The target was a bacterial GIY-YIG domain-containing protein, or possibly one domain of it. Its site spanned strands, helices and adjoining loops, and mixed aromatic and aliphatic side chains with polar and charged ones, many of them basic.

Target sequence: MKPGFIYIVANYTNTTLYVGVTSDLHLRIKQHKNKQHPDSFSARYNMNKLVYFESFQMIEDAITREKQIKGGSRAKKIQLIETINPEWNDLYYEIDNYL

The starting design was an 84-residue minibinder that met this site with its second and fourth helices.

Starting sequence: MEEEEFQAFLDELKRIFLEALKKSPDLAVEILTRRVDANLESIKDPEAALRRLEELIKEEKDPRIVFMYDIILYQIEDYIERNQ

All structures and binding outcomes described here came from computation, and none was measured in an experiment. Each candidate was made by editing the best binder so far, called the reference, and was compared with it.

## Candidate 1

With serine in place of Pro63 and arginine in place of both Asp78 and Glu81, predicted affinity fell sharply. In the starting design's fourth helix, Pro63 rested on target Phe41, Asp78 formed a salt bridge with target Arg28, and Glu81 hydrogen-bonded to target Thr22 and Ser23. The candidate could not be placed reliably, so repulsion from Arg28 was only a possible cause.

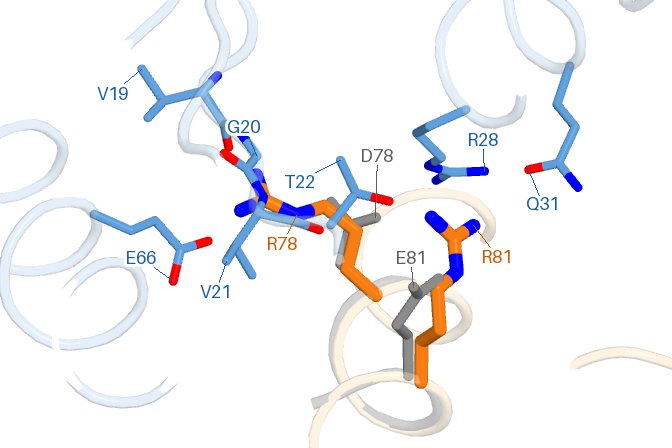
Arginine in place of Glu81 and Asp78, overlaid on the reference pose near target Thr22, Arg28 and Glu66, with old side chains gray, new ones orange and target residues blue. Dashes in these pictures mark polar contacts in a single prediction; the discussion ignores those that don't recur across predictions.

## Candidate 2

Tryptophan in place of Tyr74 was expected to help greatly, and this candidate became the reference. The fourth-helix tyrosine had lain against target Tyr18, His32 and Lys35. Tryptophan kept the first two and exchanged Lys35 for target Met47, suggesting that its larger ring system better filled this partly hydrophobic patch.

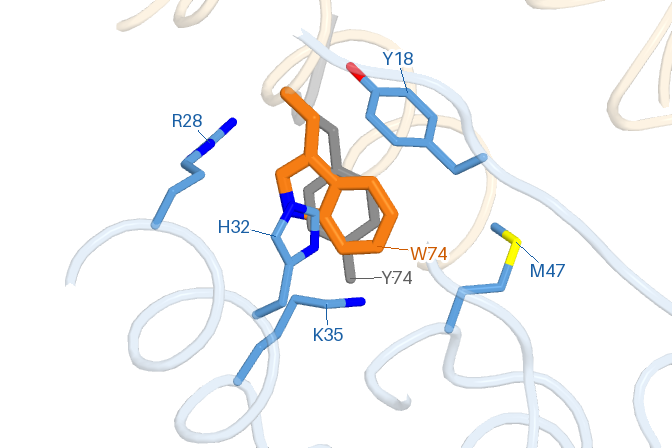
Tryptophan in place of Tyr74, among target Tyr18, His32, Lys35 and Met47.

## Candidate 3

Aspartate in place of Trp74, glutamate in place of Asp78 and arginine in place of Glu81 gave a much weaker predicted binder. No trustworthy pose emerged. Losing both the ring against target Tyr18 and the acid beside target Ser23 may have contributed.

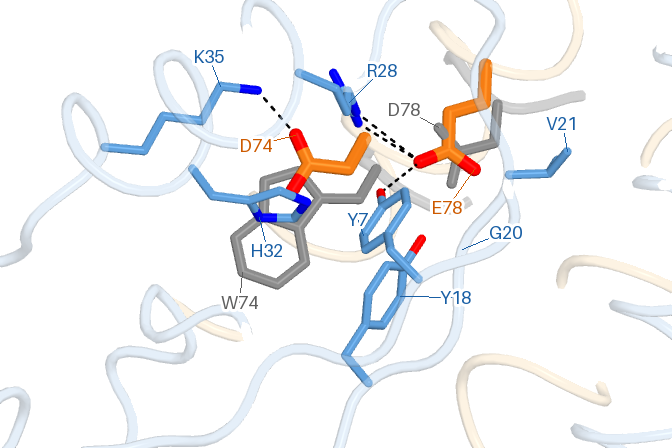
Glutamate in place of Asp78 and aspartate in place of Trp74, near target Tyr18, Arg28 and His32.

## Candidate 4

Tryptophan in place of Asp26, glutamate in place of Val29 and phenylalanine in place of Arg64 were expected to hurt badly. On the second helix, position 26 lost its salt bridge to target Arg74, and position 29 left target Thr16 and Met47, only grazing Leu17. Binder position 64 shifted from target Phe41 to Tyr45. The broken charge pair and lost packing were both plausible causes.

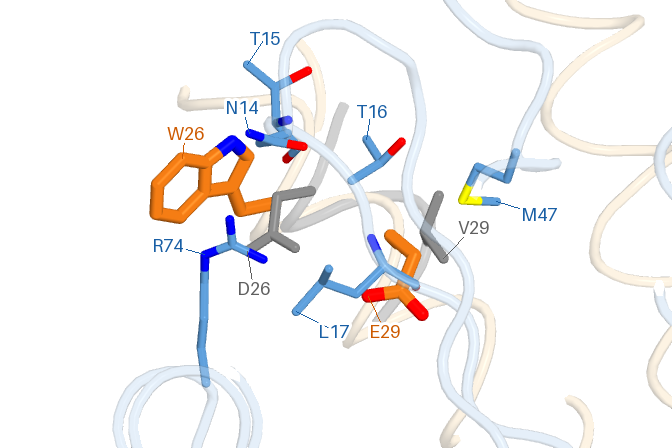
Tryptophan in place of Asp26 and glutamate in place of Val29, near target Thr16, Met47 and Arg74.

## Candidate 5

Alanine in place of Asp37, with serine in place of Asp78, lowered predicted affinity. The aspartates had paired with target Lys70 and Arg28, respectively. Alanine made no lasting contact, and serine's hydrogen bond to the backbone of target Val21 apparently did not compensate for the salt bridges.

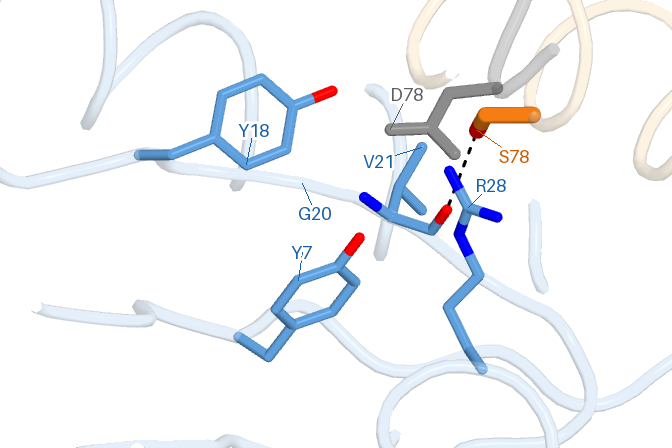
Serine in place of Asp78, beside target Tyr18, Val21 and Arg28.

## Candidate 6

With arginine in place of Ile71, threonine in place of Glu81 and aspartate in place of Arg82, predicted affinity dropped steeply. Binder Arg71 still touched target Tyr18 and Met47, but threonine lost the hydrogen bonds to target Ser23. At position 82, a salt bridge with target Glu66 became a presumably repulsive meeting of two acids.

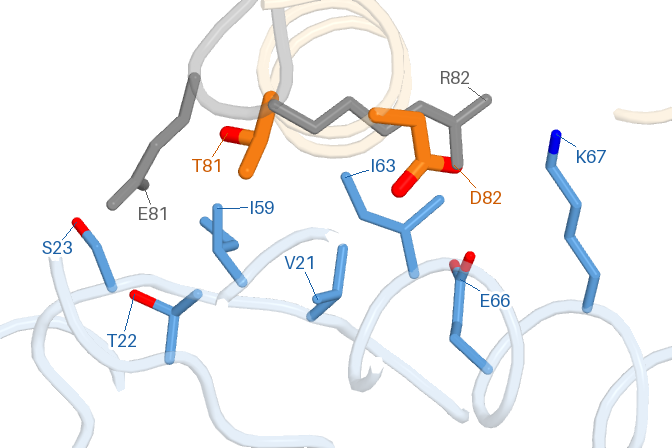
Threonine in place of Glu81 and aspartate in place of Arg82, near target Ser23, Ile63 and Glu66.

## Candidate 7

Tryptophan in place of Asp26, isoleucine in place of Thr33 and lysine in place of Glu81 were expected to weaken binding greatly. The original residues had engaged target Arg74, Tyr18 and Ser23, respectively. Removing two interface acids may have mattered, but the modelled complex was too uncertain to show new contacts.

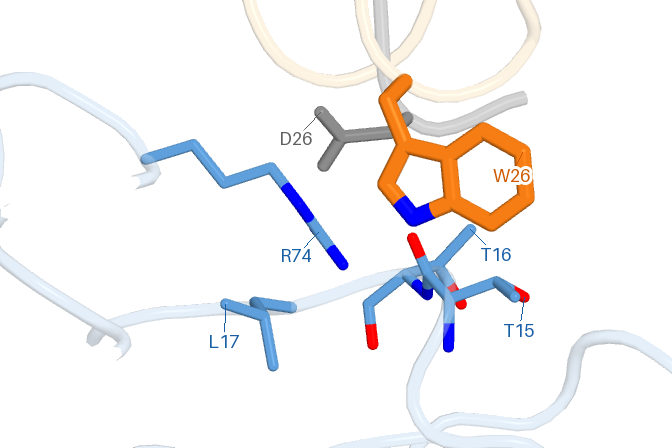
Tryptophan in place of Asp26, overlaid on the reference pose near target Thr16 and Arg74.

## Candidate 8

Arginine in place of Asp70, aspartate in place of Ile71 and alanine in place of Arg82 made a weaker predicted binder. Positions 70 and 82 gave up salt bridges to target Lys35 and Glu66. Binder Asp71 scarcely reached target Tyr18 and Met47, a surface probably better suited to the nonpolar isoleucine.

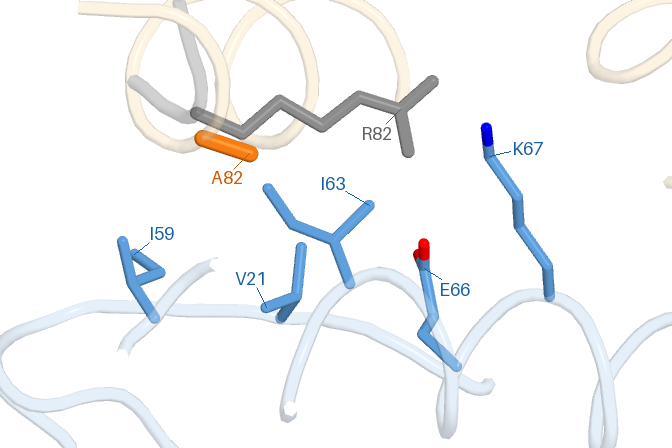
Alanine in place of Arg82, near target Ile63 and Glu66.

## Candidate 9

Methionine in place of Asp78 was expected to hurt. It lay against target Tyr18, Gly20 and Val21, but lacked aspartate's hydrogen bond to Tyr18 and salt bridge to target Arg28. This single edit suggested that polar pairing was worth more here than added nonpolar contact.

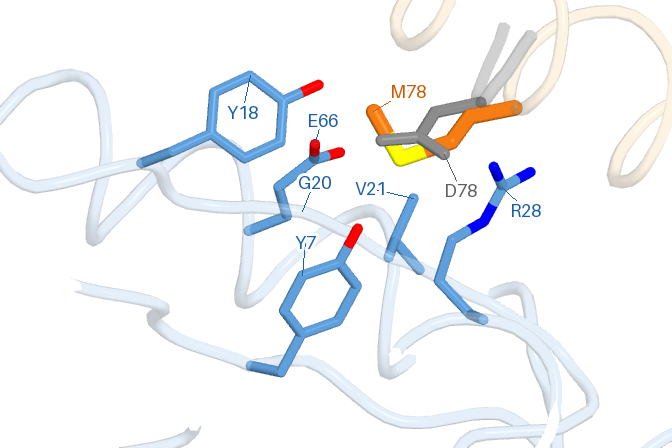
Methionine in place of Asp78, among target Tyr18, Gly20, Val21 and Arg28.

## Candidate 10

With asparagine in place of Leu27, phenylalanine in place of Met68 and aspartate in place of Glu81, predicted affinity rose, and all three edits entered the reference. Positions 27 and 68 had no persistent target contact before or after. The shorter acid at 81 kept its hydrogen bonds to target Ser23, adding one to Thr22 and a salt bridge to Lys2. That offered the most visible explanation, although the edit was not tested alone.

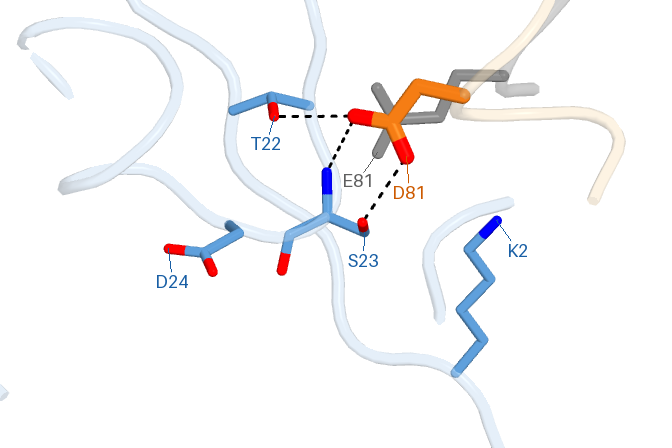
Aspartate in place of Glu81, beside target Lys2, Thr22 and Ser23.

## Candidate 11

Aspartate in place of Trp74, together with alanine in place of Asp81, caused a large fall in predicted affinity. Binder Asp74 gained salt bridges to target Arg28 and Lys35 but did not reach Met47. Alanine lost the bonds to target Thr22 and Ser23 and the charge pairing with Lys2. The new bridges apparently could not offset these losses.

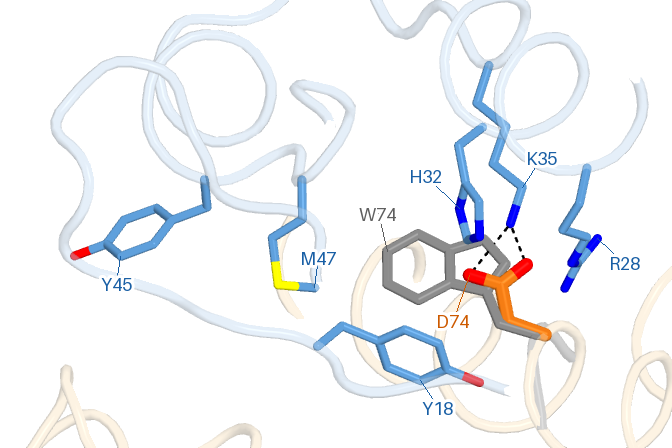
Aspartate in place of Trp74, among target Tyr18, Arg28, His32 and Lys35.

## Candidate 12

Histidine in place of Phe67 left predicted affinity essentially unchanged, and the reference was retained. Either ring at this fourth-helix position sat against target Tyr45 and Met47, which may explain why the more polar one was tolerated.

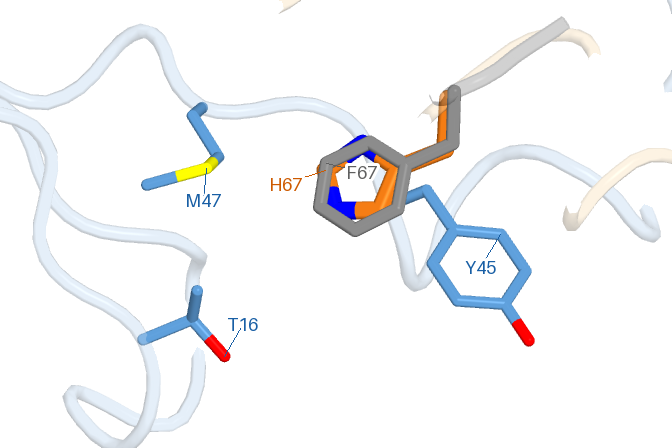
Histidine in place of Phe67, near target Thr16, Tyr45 and Met47.

## Candidate 13

Serine in place of Pro63 was expected to give a weaker binder. Serine preserved the contact with target Phe41 and added a hydrogen bond to target Asp39, so the contacts did not explain the result. Proline's rigidity may have helped to set this part of the helix.

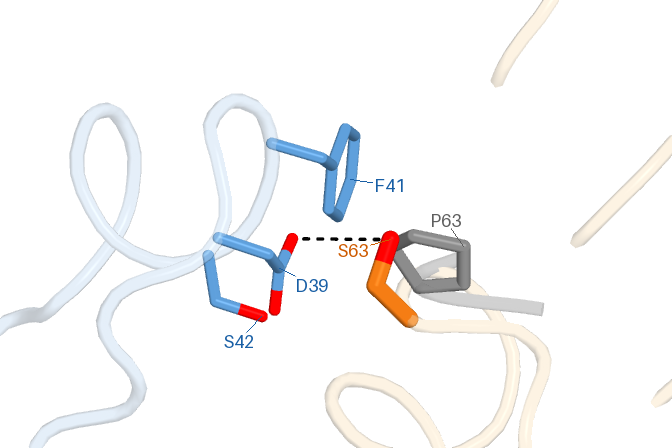
Serine in place of Pro63, beside target Asp39, Phe41 and Ser42.

## Candidate 14

With alanine in place of Asp81 as the only edit, predicted affinity fell. A backbone hydrogen bond to target Lys2 survived, but the salt bridge to it and the bonds to target Thr22 and Ser23 vanished, pointing to a role for the carboxylate. The fall was smaller than in candidate 11, implying that replacing binder Trp74 had carried its own cost.

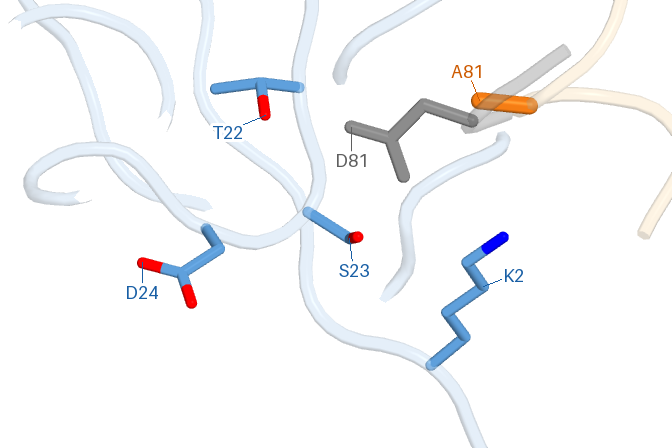
Alanine in place of Asp81, beside target Lys2, Thr22 and Ser23.

## Candidate 15

Leucine in place of Trp74 was expected to hurt severely. Leucine still met target His32, but lost tryptophan's contacts with target Tyr18 and Met47. Hydrophobicity alone seemed insufficient where a broad, flat ring had spanned the patch.

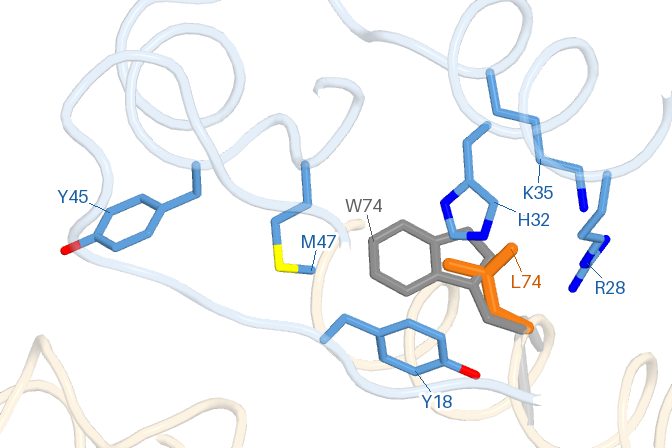
Leucine in place of Trp74, among target Tyr18, His32 and Met47.

## Candidate 16

Phenylalanine in place of Arg82 reduced predicted affinity. Arginine had lain along target Ile59 and Ile63 while pairing with Glu66. The ring touched target Val21 and Ile63 but offered no charge, so the missing salt bridge was a likely cause.

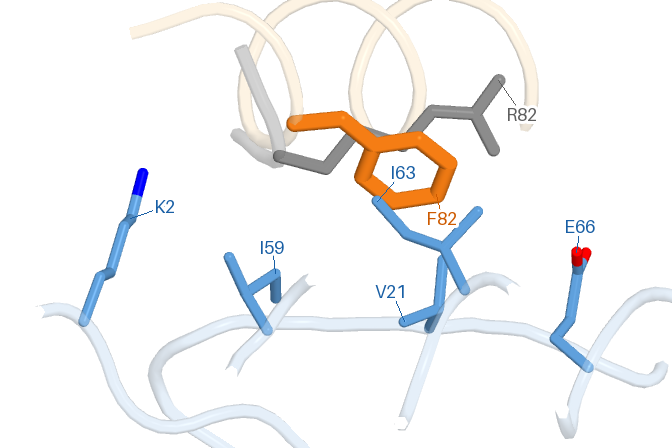
Phenylalanine in place of Arg82, near target Val21, Ile59, Ile63 and Glu66.

## Candidate 17

Glutamate in place of Asp70 and isoleucine in place of Glu77 were together expected to help, and both were carried forward. The longer acid kept the hydrogen bond to target His37 and also lay against it. Isoleucine stayed on target Arg28, without the former salt bridges to Arg28 and Lys35. Binder Trp74 gained packing with target Arg28 and Gln31 while leaving Met47. Closer packing may have outweighed the lost charge pairs, but neither edit could be credited separately.

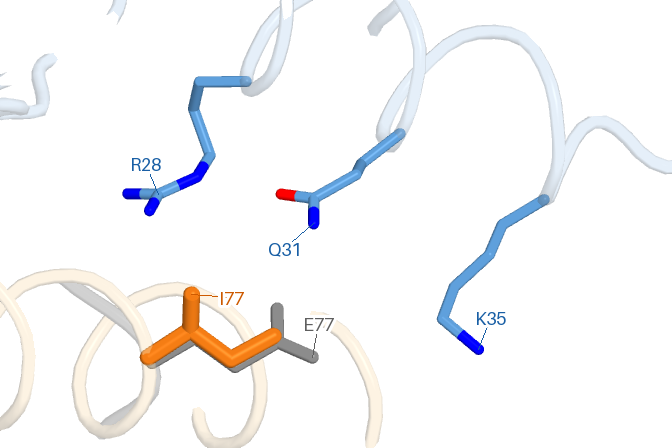
Isoleucine in place of Glu77, beside target Arg28, Gln31 and Lys35.

## Candidate 18

With asparagine in place of Asp26, aspartate in place of Pro63 and phenylalanine in place of Leu73, the binder was expected to be much weaker. Position 26 traded its salt bridge with target Arg74 for a hydrogen bond and left target Thr16. Positions 63 and 73 still touched target Phe41 and Lys35, respectively. These modest changes hardly explained so large a fall, though losing the proline may have contributed, as in candidate 13.

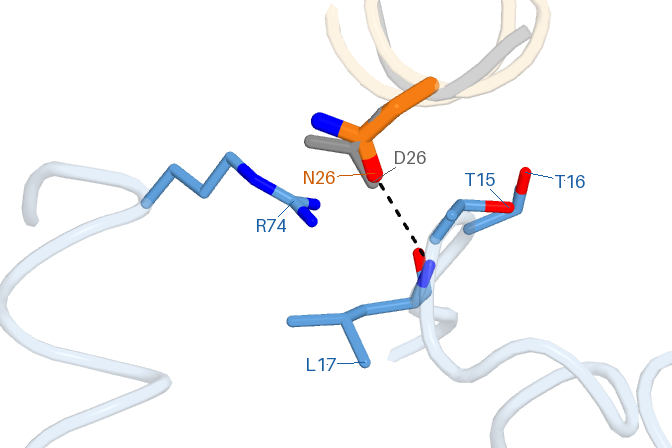
Asparagine in place of Asp26, near target Thr16, Leu17 and Arg74.

## Candidate 19

Tryptophan in place of Asp78 sharply lowered predicted affinity. Aspartate had hydrogen-bonded to target Tyr7, Tyr18 and the Val21 backbone while pairing with Arg28. No dependable complex was obtained, but a bulky, uncharged ring presumably could not fit into that polar network.

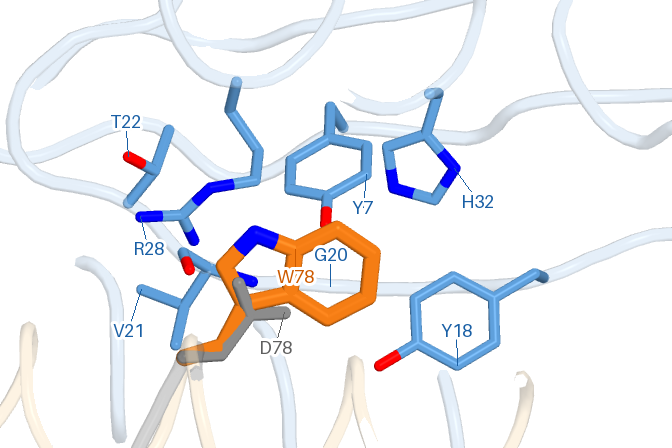
Tryptophan in place of Asp78, overlaid on the reference pose near target Tyr7, Tyr18, Val21 and Arg28.

## The final design and the target's preferences

Candidate 17 was the best overall and was expected to bind far more strongly than the starting design. It carried six new residues: Asn27, Phe68, Glu70, Trp74, Ile77 and Asp81.

Final sequence: MEEEEFQAFLDELKRIFLEALKKSPDNAVEILTRRVDANLESIKDPEAALRRLEELIKEEKDPRIVFFYEIILWQIIDYIDRNQ

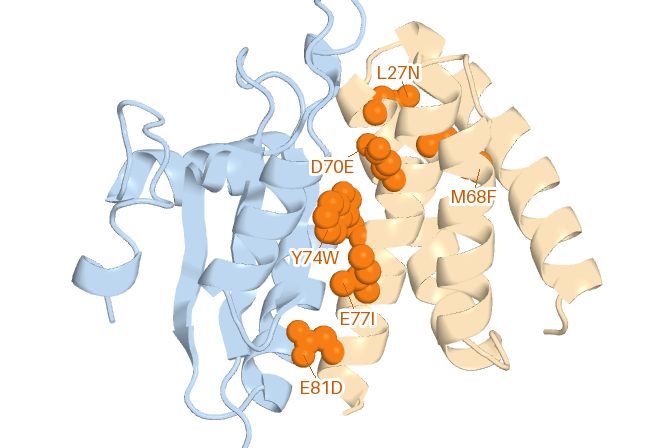
The final complex, with the target pale blue, the binder pale orange and side chains that differ from the start as orange spheres.

The predictions favored an interface carried by the binder's fourth helix. Single edits supported tryptophan at 74 against target Tyr18 and His32, aspartate at 78 facing target Arg28, and aspartate at 81 beside target Lys2, Thr22 and Ser23. They also supported arginine at 82 opposite target Glu66 and proline at 63 on target Phe41, while position 67 accepted either phenylalanine or histidine.

Less certain evidence, from combined edits, favored glutamate at 70 together with isoleucine at 77, nonpolar residues at 29 and 71, and second-helix acids at 26 and 37 facing target Arg74 and Lys70. The changes to avoid, by these predictions, were a smaller, nonaromatic side chain at 74, loss of the proline at 63, and removal or reversal of the charges at 78, 81 and 82.